# Editing a minibinder against GreAB

The binder covers a surface of strands and loops on transcription elongation factor GreAB from Roseibacillus. Acidic side chains and an exposed tryptophan lie beside a loop patch of valine, threonine and methionine.

Target sequence: MANLKEQLLGAVQAKLGEELSALERALADSSAAATDPDSKAESKYDTRSLEMSYLASGQARQAESLREALRELENFALRDFAVTERVEVGALVELEQEGEWRSYLLLPVGGGLEVTCGEQQVTTLSPESPLFALLEGRRMGEPLPNGASVSELG

Starting binder: SREELEKAIFSSLRKQKIAIVNRIVELQEENAAQGGTNPDLIRQIAENEEEVRTITRLEEIHAAIVRALQ

Computed backbone of the complex, before any changes:
């Protein structure tokens, strides 16, 4: 059975893959609508073809971004962290604040997702997140400016 | 309450583990400053690493008990 971090990464990839599939279907629909000859019969008082063209272009950019994220995650080498290490990308980090514990998986991309393995709920973080920046370089026991502290590293 | 007790036990185990991990880091830094071959420091590091493994096992047992009672 894959270890916890491998299972969490797999869940992230599955969520992004489902988003990509849904977006590719939407892109096919908007592209067809943008080039539909029948929409020209309405164009004098209706900007639908132009609007669908802008939508399709945006969806294409989003789809390419998701494909790039999935490729980067596929090539990302997960490893286990010793409890004496400093936090960096790839770490599974637990934070404690006021008697509550929350877990985060630091990834190069694919942040902002909630994934679950068993009963453990984990939030993904990527470098654009302010919390990722606060965590990078921290050790177990080290307090953060937001009042939380690192309670586990793996 | 049971929930408060469960959190207190977990918090205590985490605090003990963190304290030991910080001691290991201090010992590692001291050993490195002396060239990395001080046998007394190497022994102390190993002893503290064993304590971390023991606490980790207790955390796993505690978590298993909490899950079984839900």
């Amino acid at each position: 059975m894959a270890n916890l971090k491998e299972q969490l990464l797999g869940a992230v990839q599955a969520k992004l893959g489902e988003e990509l599939s849904a977006l590719e279907r939407a892109l096919a629909d908007s592209s067809a609508a943008a080039t539909d000859p029948d929409s020209k019969a309405e164009s004098k008082y209706d900007t639908r073809s132009l609007e669908m063209s802008y939508l399709a272009s945006g969806q294409a950019r989003q789809a390419e971004s998701l494909r790039e994220a999935l490729r980067e995650l596929e090539n990302f080498a997960l490893r286990d962290f010793a409890v004496t290490e400093r936090v960096e990308v790839g770490a599974l980090v637990e934070l404690e604040q006021e008697g509550e514990w929350r877990s985060y998986l630091l990834l190069p991309v694919g942040g902002g997702l909630e994934v679950t393995c068993g009963e453990q709920q984990v939030t993904t973080l990527s470098p654009e997140s302010p919390l990722f920046a606060l965590l990078e370089g921290r050790r177990m026991g080290e307090p953060l400016p937001n009042g939380a502290s690192v309670s586990e590293l793996g | 309450s049971r929930e408060e007790l469960e959190k207190a036990i977990f918090s205590s185990l985490r605090k003990q583990k963190i304290a030991i991990v910080n001691r290991i880091v201090e010992l590692q830094e001291e050993n490195a400053a002396q060239g990395g071959t001080n046998p007394d420091l190497i022994r102390q590091i190993a002893e503290n690493e064993e304590e971390v493994r023991t606490i980790t096992r207790l955390e796993e047992i505690h978590a298993a008990i909490v899950r079984a009672l839900q």

The binder's first helix runs from the target's W101, past E94 and E152, to the loops bearing V83, T84 and M140. Its second helix reaches the target's E119. Every edit is to the binder, and each mutant is compared with the working design, the best so far. Nothing here has been made or tested; structures and binding effects alike are predictions.

## I to K at position 24, V to W at position 25

Q: In which direction does this pair push predicted binding?

A: Sharply downward. In the first helix, I24 and V25 rest against the target's T84, with V25 also meeting R139. The mutant cannot be placed reliably. Added charge or bulk may suit these loops poorly, but the edits cannot be judged separately.

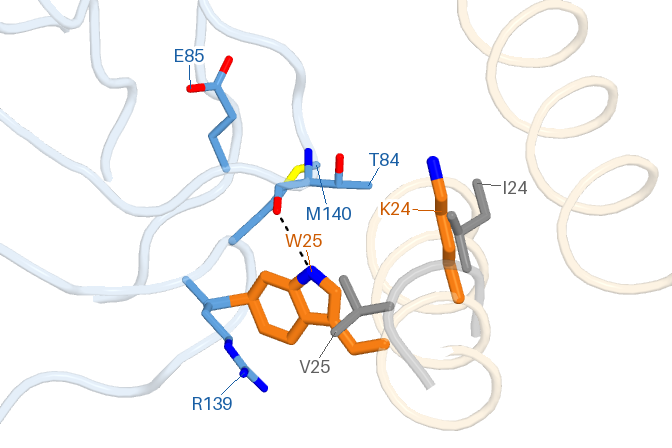
V to W at position 25 and I to K at position 24 near target T84, R139 and M140, with old side chains gray, new ones orange and target residues blue. These views use one predicted model apiece and draw its polar contacts as dashes; a bond that most other predictions lack is treated as absent in the text.

## S to R at position 11, Q to R at position 28

Q: Is this mutant a predicted gain or loss for binding?

A: Seemingly a loss. R11 lies against the target's W101, as serine does, while R28 turns a faint contact with the target's T84 into a hydrogen bond. These contacts do not explain the decline.

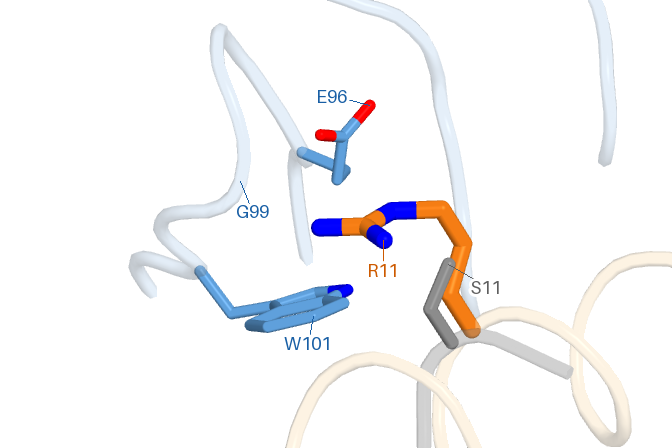
S to R at position 11, with target E96, G99 and W101.

## S to I at position 11, K to I at position 17

Q: Do these edits weaken or strengthen the modelled grip?

A: They weaken it greatly, leaving no dependable pose. Isoleucine cannot keep K17's salt bridge to the target's E152, and at position 11 it adds branched bulk where serine meets the target's W101. Either could be responsible.

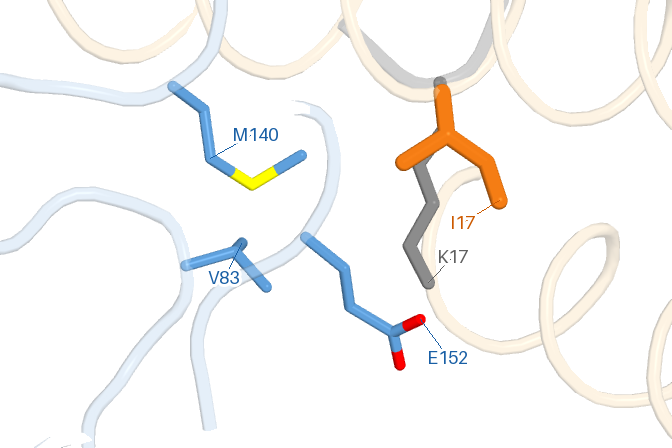
K to I at position 17, with target V83, M140 and E152.

## R to E at position 14, R to I at position 67

Q: Which way does predicted binding move?

A: Far downward, with the binder's placement uncertain. R14 forms salt bridges with the target's E94 and E152, so glutamate there plausibly swaps attraction for repulsion. Replacing R67, which leans on the target's E119 from the second helix, may also contribute.

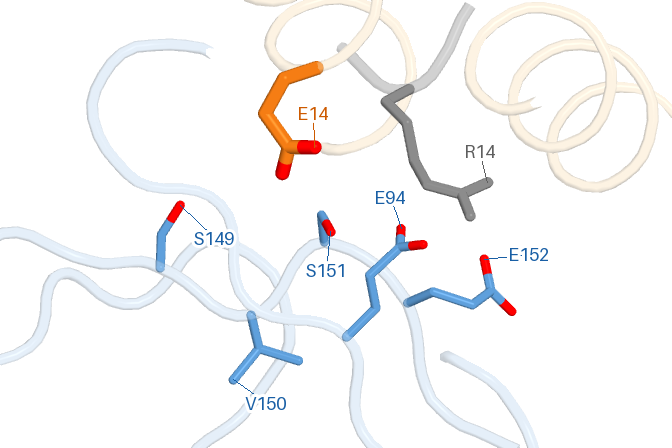
R to E at position 14, with target E94, S151 and E152.

## R to S at position 14, V to I at position 21

Q: Would you expect a gain or a loss for binding?

A: A large predicted loss, with no convincing pose. Serine is too short and neutral to reproduce R14's salt bridges. Isoleucine enlarges a side chain already nestled among the target's V83, T84 and M140. Both may matter.

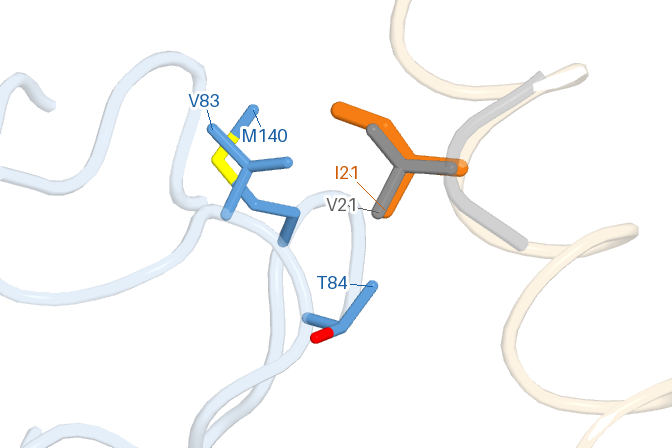
V to I at position 21, with target V83, T84 and M140.

## F to Y at position 10

Q: Does this edit loosen or tighten the predicted grip?

A: It loosens it. The ring stays against the target's W101, and its new hydroxyl hydrogen-bonds to E94. The binder's R67 also gains a salt bridge to the target's E119. These contacts look favorable and leave the loss unexplained.

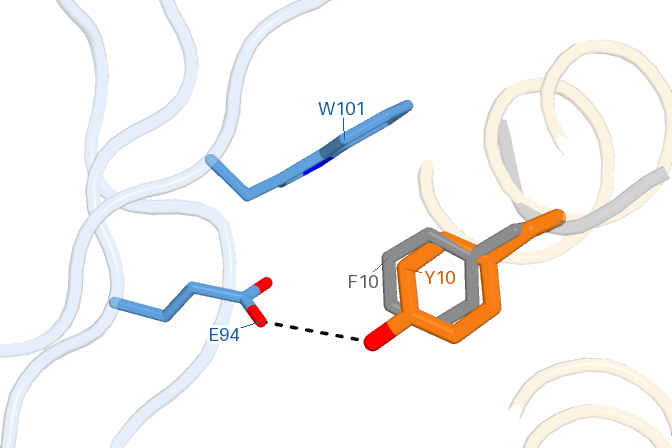
F to Y at position 10, with target E94 and W101.

## F to W at position 10, R to E at position 14

Q: Where does this pair send computed binding?

A: Downward. W10 still meets the target's W101. E14 hydrogen-bonds to that tryptophan too, but faces the like charges of the target's E94 and E152. Repulsion may outweigh the gains, including a new contact between the binder's V52 and the target's V83, though neither edit is isolated.

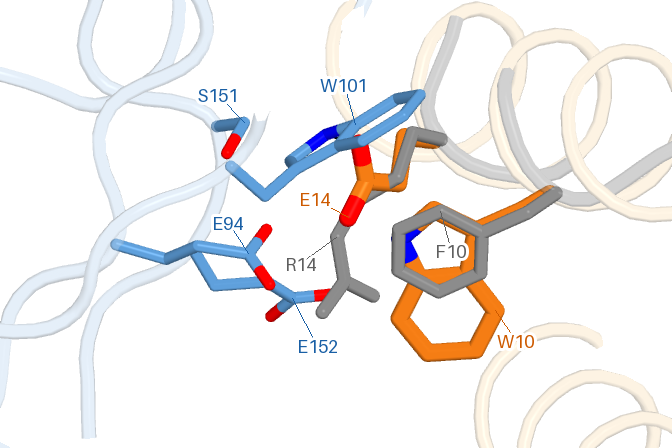
R to E at position 14 and F to W at position 10, with target E94, W101, S151 and E152.

## V to F at position 21

Q: Is phenylalanine here a predicted gain or loss?

A: Seemingly a heavy loss; no trustworthy binding arrangement emerges. Valine fits among the target's V83, T84 and M140. Phenylalanine is also hydrophobic, so its size and shape are the likely trouble.

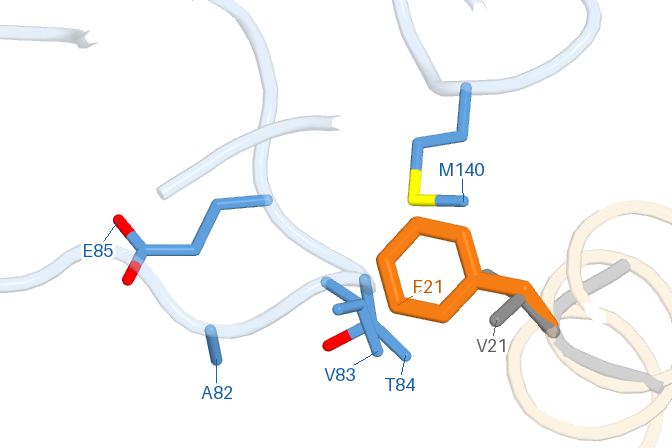
V to F at position 21, laid onto the working design's pose, with target V83, T84 and M140.

## E to A at position 29, R to E at position 67

Q: Is the modelled hold weaker or stronger?

A: Weaker. E29 grazes the target's R139, whereas alanine makes no consistent contact. E67 puts a negative charge beside the target's E119. Both edits give up a potentially helpful pairing of opposite charges.

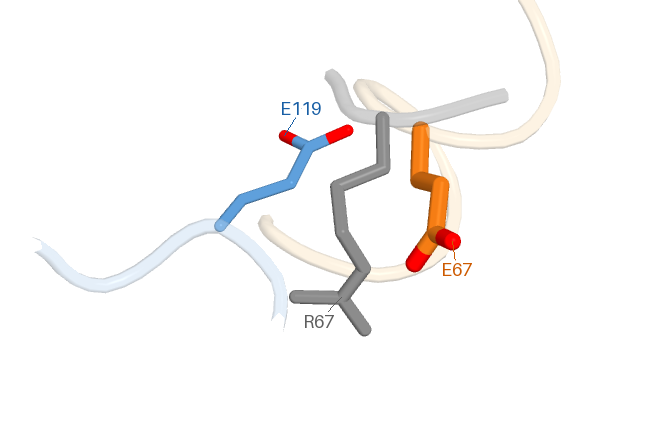
R to E at position 67, with target E119.

## N to Q at position 22

Q: In which direction does this edit push predicted binding?

A: Strongly upward, and this mutant becomes the working design. In the first helix, N22 only brushes the target's M140. Glutamine, one methylene longer, lightly touches G141 and E142 as well. Such faint contacts hardly explain so large a gain. Glutamine's greater preference for helices may help.

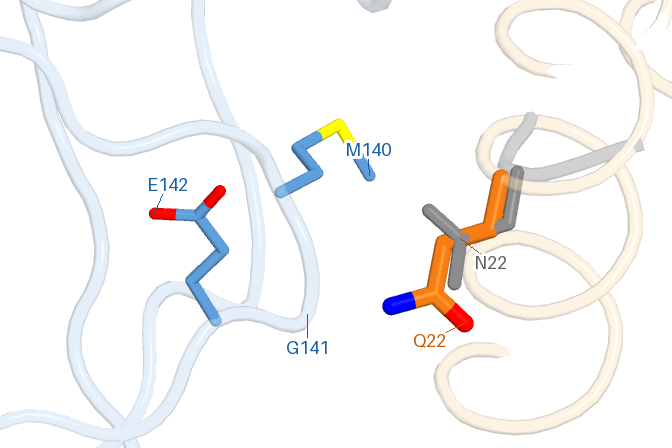
N to Q at position 22, with target M140, G141 and E142.

## F to Y at position 10, Q to R at position 70

Q: Does this pair count as a predicted gain or loss?

A: Seemingly a gain, and both edits join Q22 in the working design. Y10 keeps the contact with the target's W101 and both touches and hydrogen-bonds to E94. At the binder's tail, R70 forms a salt bridge with the target's E119, which glutamine only skims.

Tyrosine alone loses in the starting design, so the gain could reflect R70, the presence of Q22, or the combination.

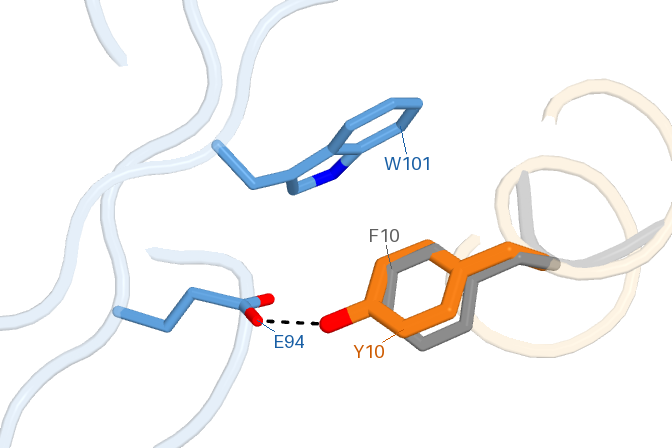
F to Y at position 10, with target E94 and W101.

## V to I at position 21

Q: Does this edit weaken or strengthen the computed grip?

A: It weakens it. Isoleucine meets the same target residues as valine: V83, T84 and M140. Elsewhere, the binder's R14 gains a hydrogen bond to the target's S151 backbone, while K7 loses one to the target's G99 backbone. Together with the phenylalanine result, this suggests a site with little spare room.

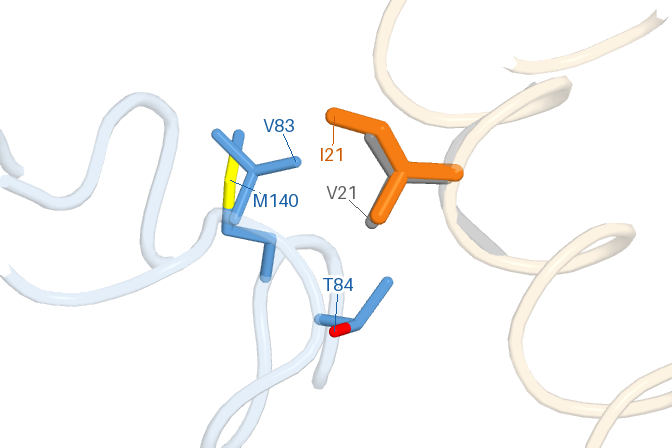
V to I at position 21, with target V83, T84 and M140.

## R to N at position 14

Q: Which way does this edit move predicted binding?

A: Nowhere much; it stays about level, and the working design keeps R14. The salt bridges to the target's E94 and E152 disappear, but asparagine hydrogen-bonds to E152 and the S151 backbone.

The binder's Y10 and K17 add contacts with the target's E152, and I18 reaches G141, although K7's bond to G99 goes. A rearranged polar network apparently makes up for the lost charge.

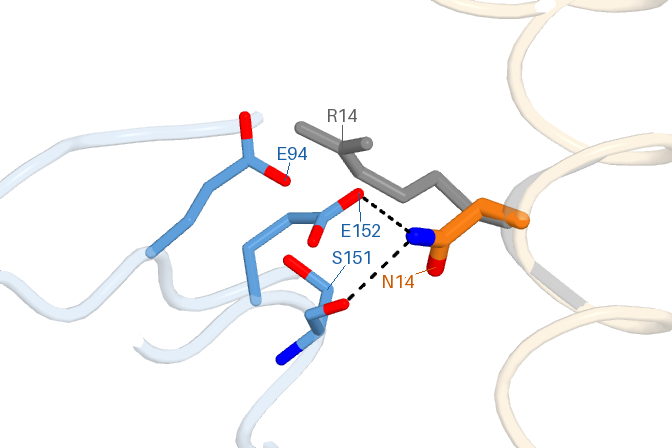
R to N at position 14, with target E94, S151 and E152.

## S to R at position 11

Q: On its own, is this edit a predicted gain or loss?

A: Seemingly a large loss. R11 rests against the target's W101, but the binder's K7, one helical turn away, loses its contacts with the target's G99, E100 and W101. The long arginine may crowd or repel that lysine.

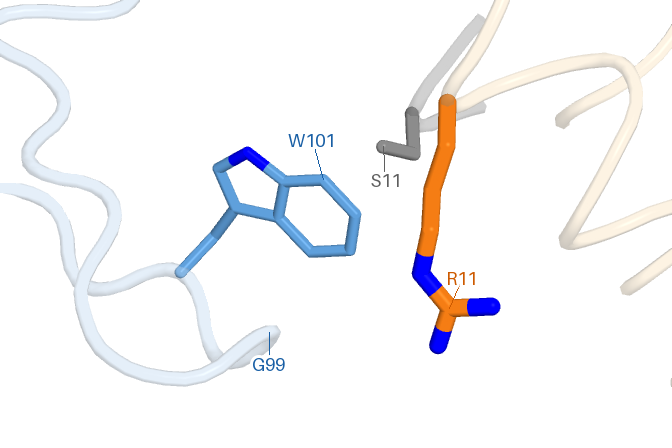
S to R at position 11, with target G99 and W101.

## R to S at position 14, I to G at position 18

Q: Does the predicted hold slacken or tighten?

A: It slackens drastically, and the pose is uncertain. Serine gives up R14's salt bridges, while glycine removes the side chain lying against the target's M140 and S151. Glycine can also destabilize a helix. The effects cannot be separated here.

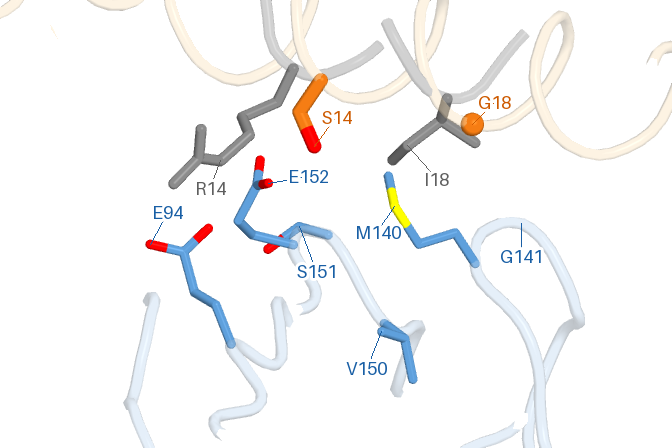
R to S at position 14 and I to G at position 18, with target E94, M140, S151 and E152.

## K to R at position 7, Y to Q at position 10

Q: Where do these edits take modelled binding?

A: Steeply downward. R7 keeps lysine's charge but loses its links to the target's G99 and E100, and only grazes W101. Q10 still meets W101, but without a ring or the hydrogen bond to E94. The binder's R14 also sits less closely against the target's E152. Shape seems to matter here, though neither edit can be singled out.

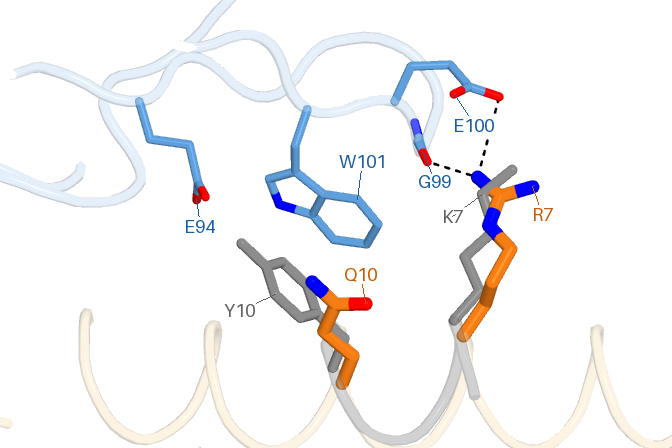
K to R at position 7 and Y to Q at position 10, with target E94, G99, E100 and W101.

## S to G at position 11

Q: Is glycine here a predicted gain or loss?

A: Seemingly a gain, and the edit enters the working design. G11 touches the target's W101 more lightly than serine does, and the binder's K7 loses its hydrogen bond to the target's G99. Lost contacts do not explain a gain, but since every mutant with a larger residue here fares worse, W101 may need room.

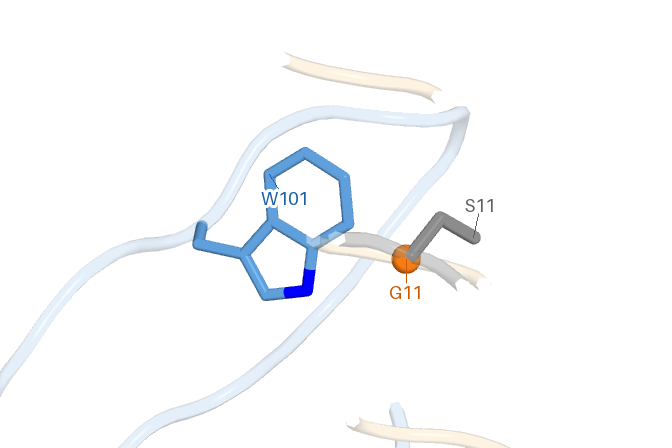
S to G at position 11, with target W101.

## What this target wants from a binder

The best design carries F to Y at position 10, S to G at position 11, N to Q at position 22 and Q to R at position 70. It is predicted to bind far better than the start, with a confidently modelled interface.

Final binder: SREELEKAIYGSLRKQKIAIVQRIVELQEENAAQGGTNPDLIRQIAENEEEVRTITRLEEIHAAIVRALR

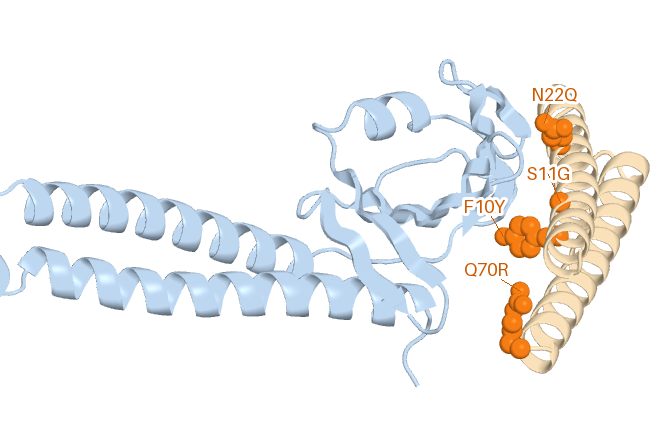
The whole final complex, with the target pale blue, the binder pale orange and side chains that differ from the start as orange spheres.

The binder's first helix carries the interface. Around the target's W101, the predictions favor lysine at position 7, also paired with E100, an aromatic ring at 10 and minimal bulk at 11. Facing the target's E94 and E152, they favor positive charge at 14 and 17, although asparagine does about as well at 14.

Against the target's loops, they favor glutamine at 22 and compact hydrophobic side chains at 18, 21, 24 and 25, with the clearest evidence for valine at 21. The binder's E29 forms a salt bridge with the target's R139 in the final model. R70 is less certain, since its bridge to the target's E119 does not appear there.

The predictions argue against enlarging positions 11 or 21. More tentatively, since the evidence comes from paired edits, they also disfavor stripping the side chain from 18 or placing glutamate at 14 or 67, opposite the target's own acidic residues.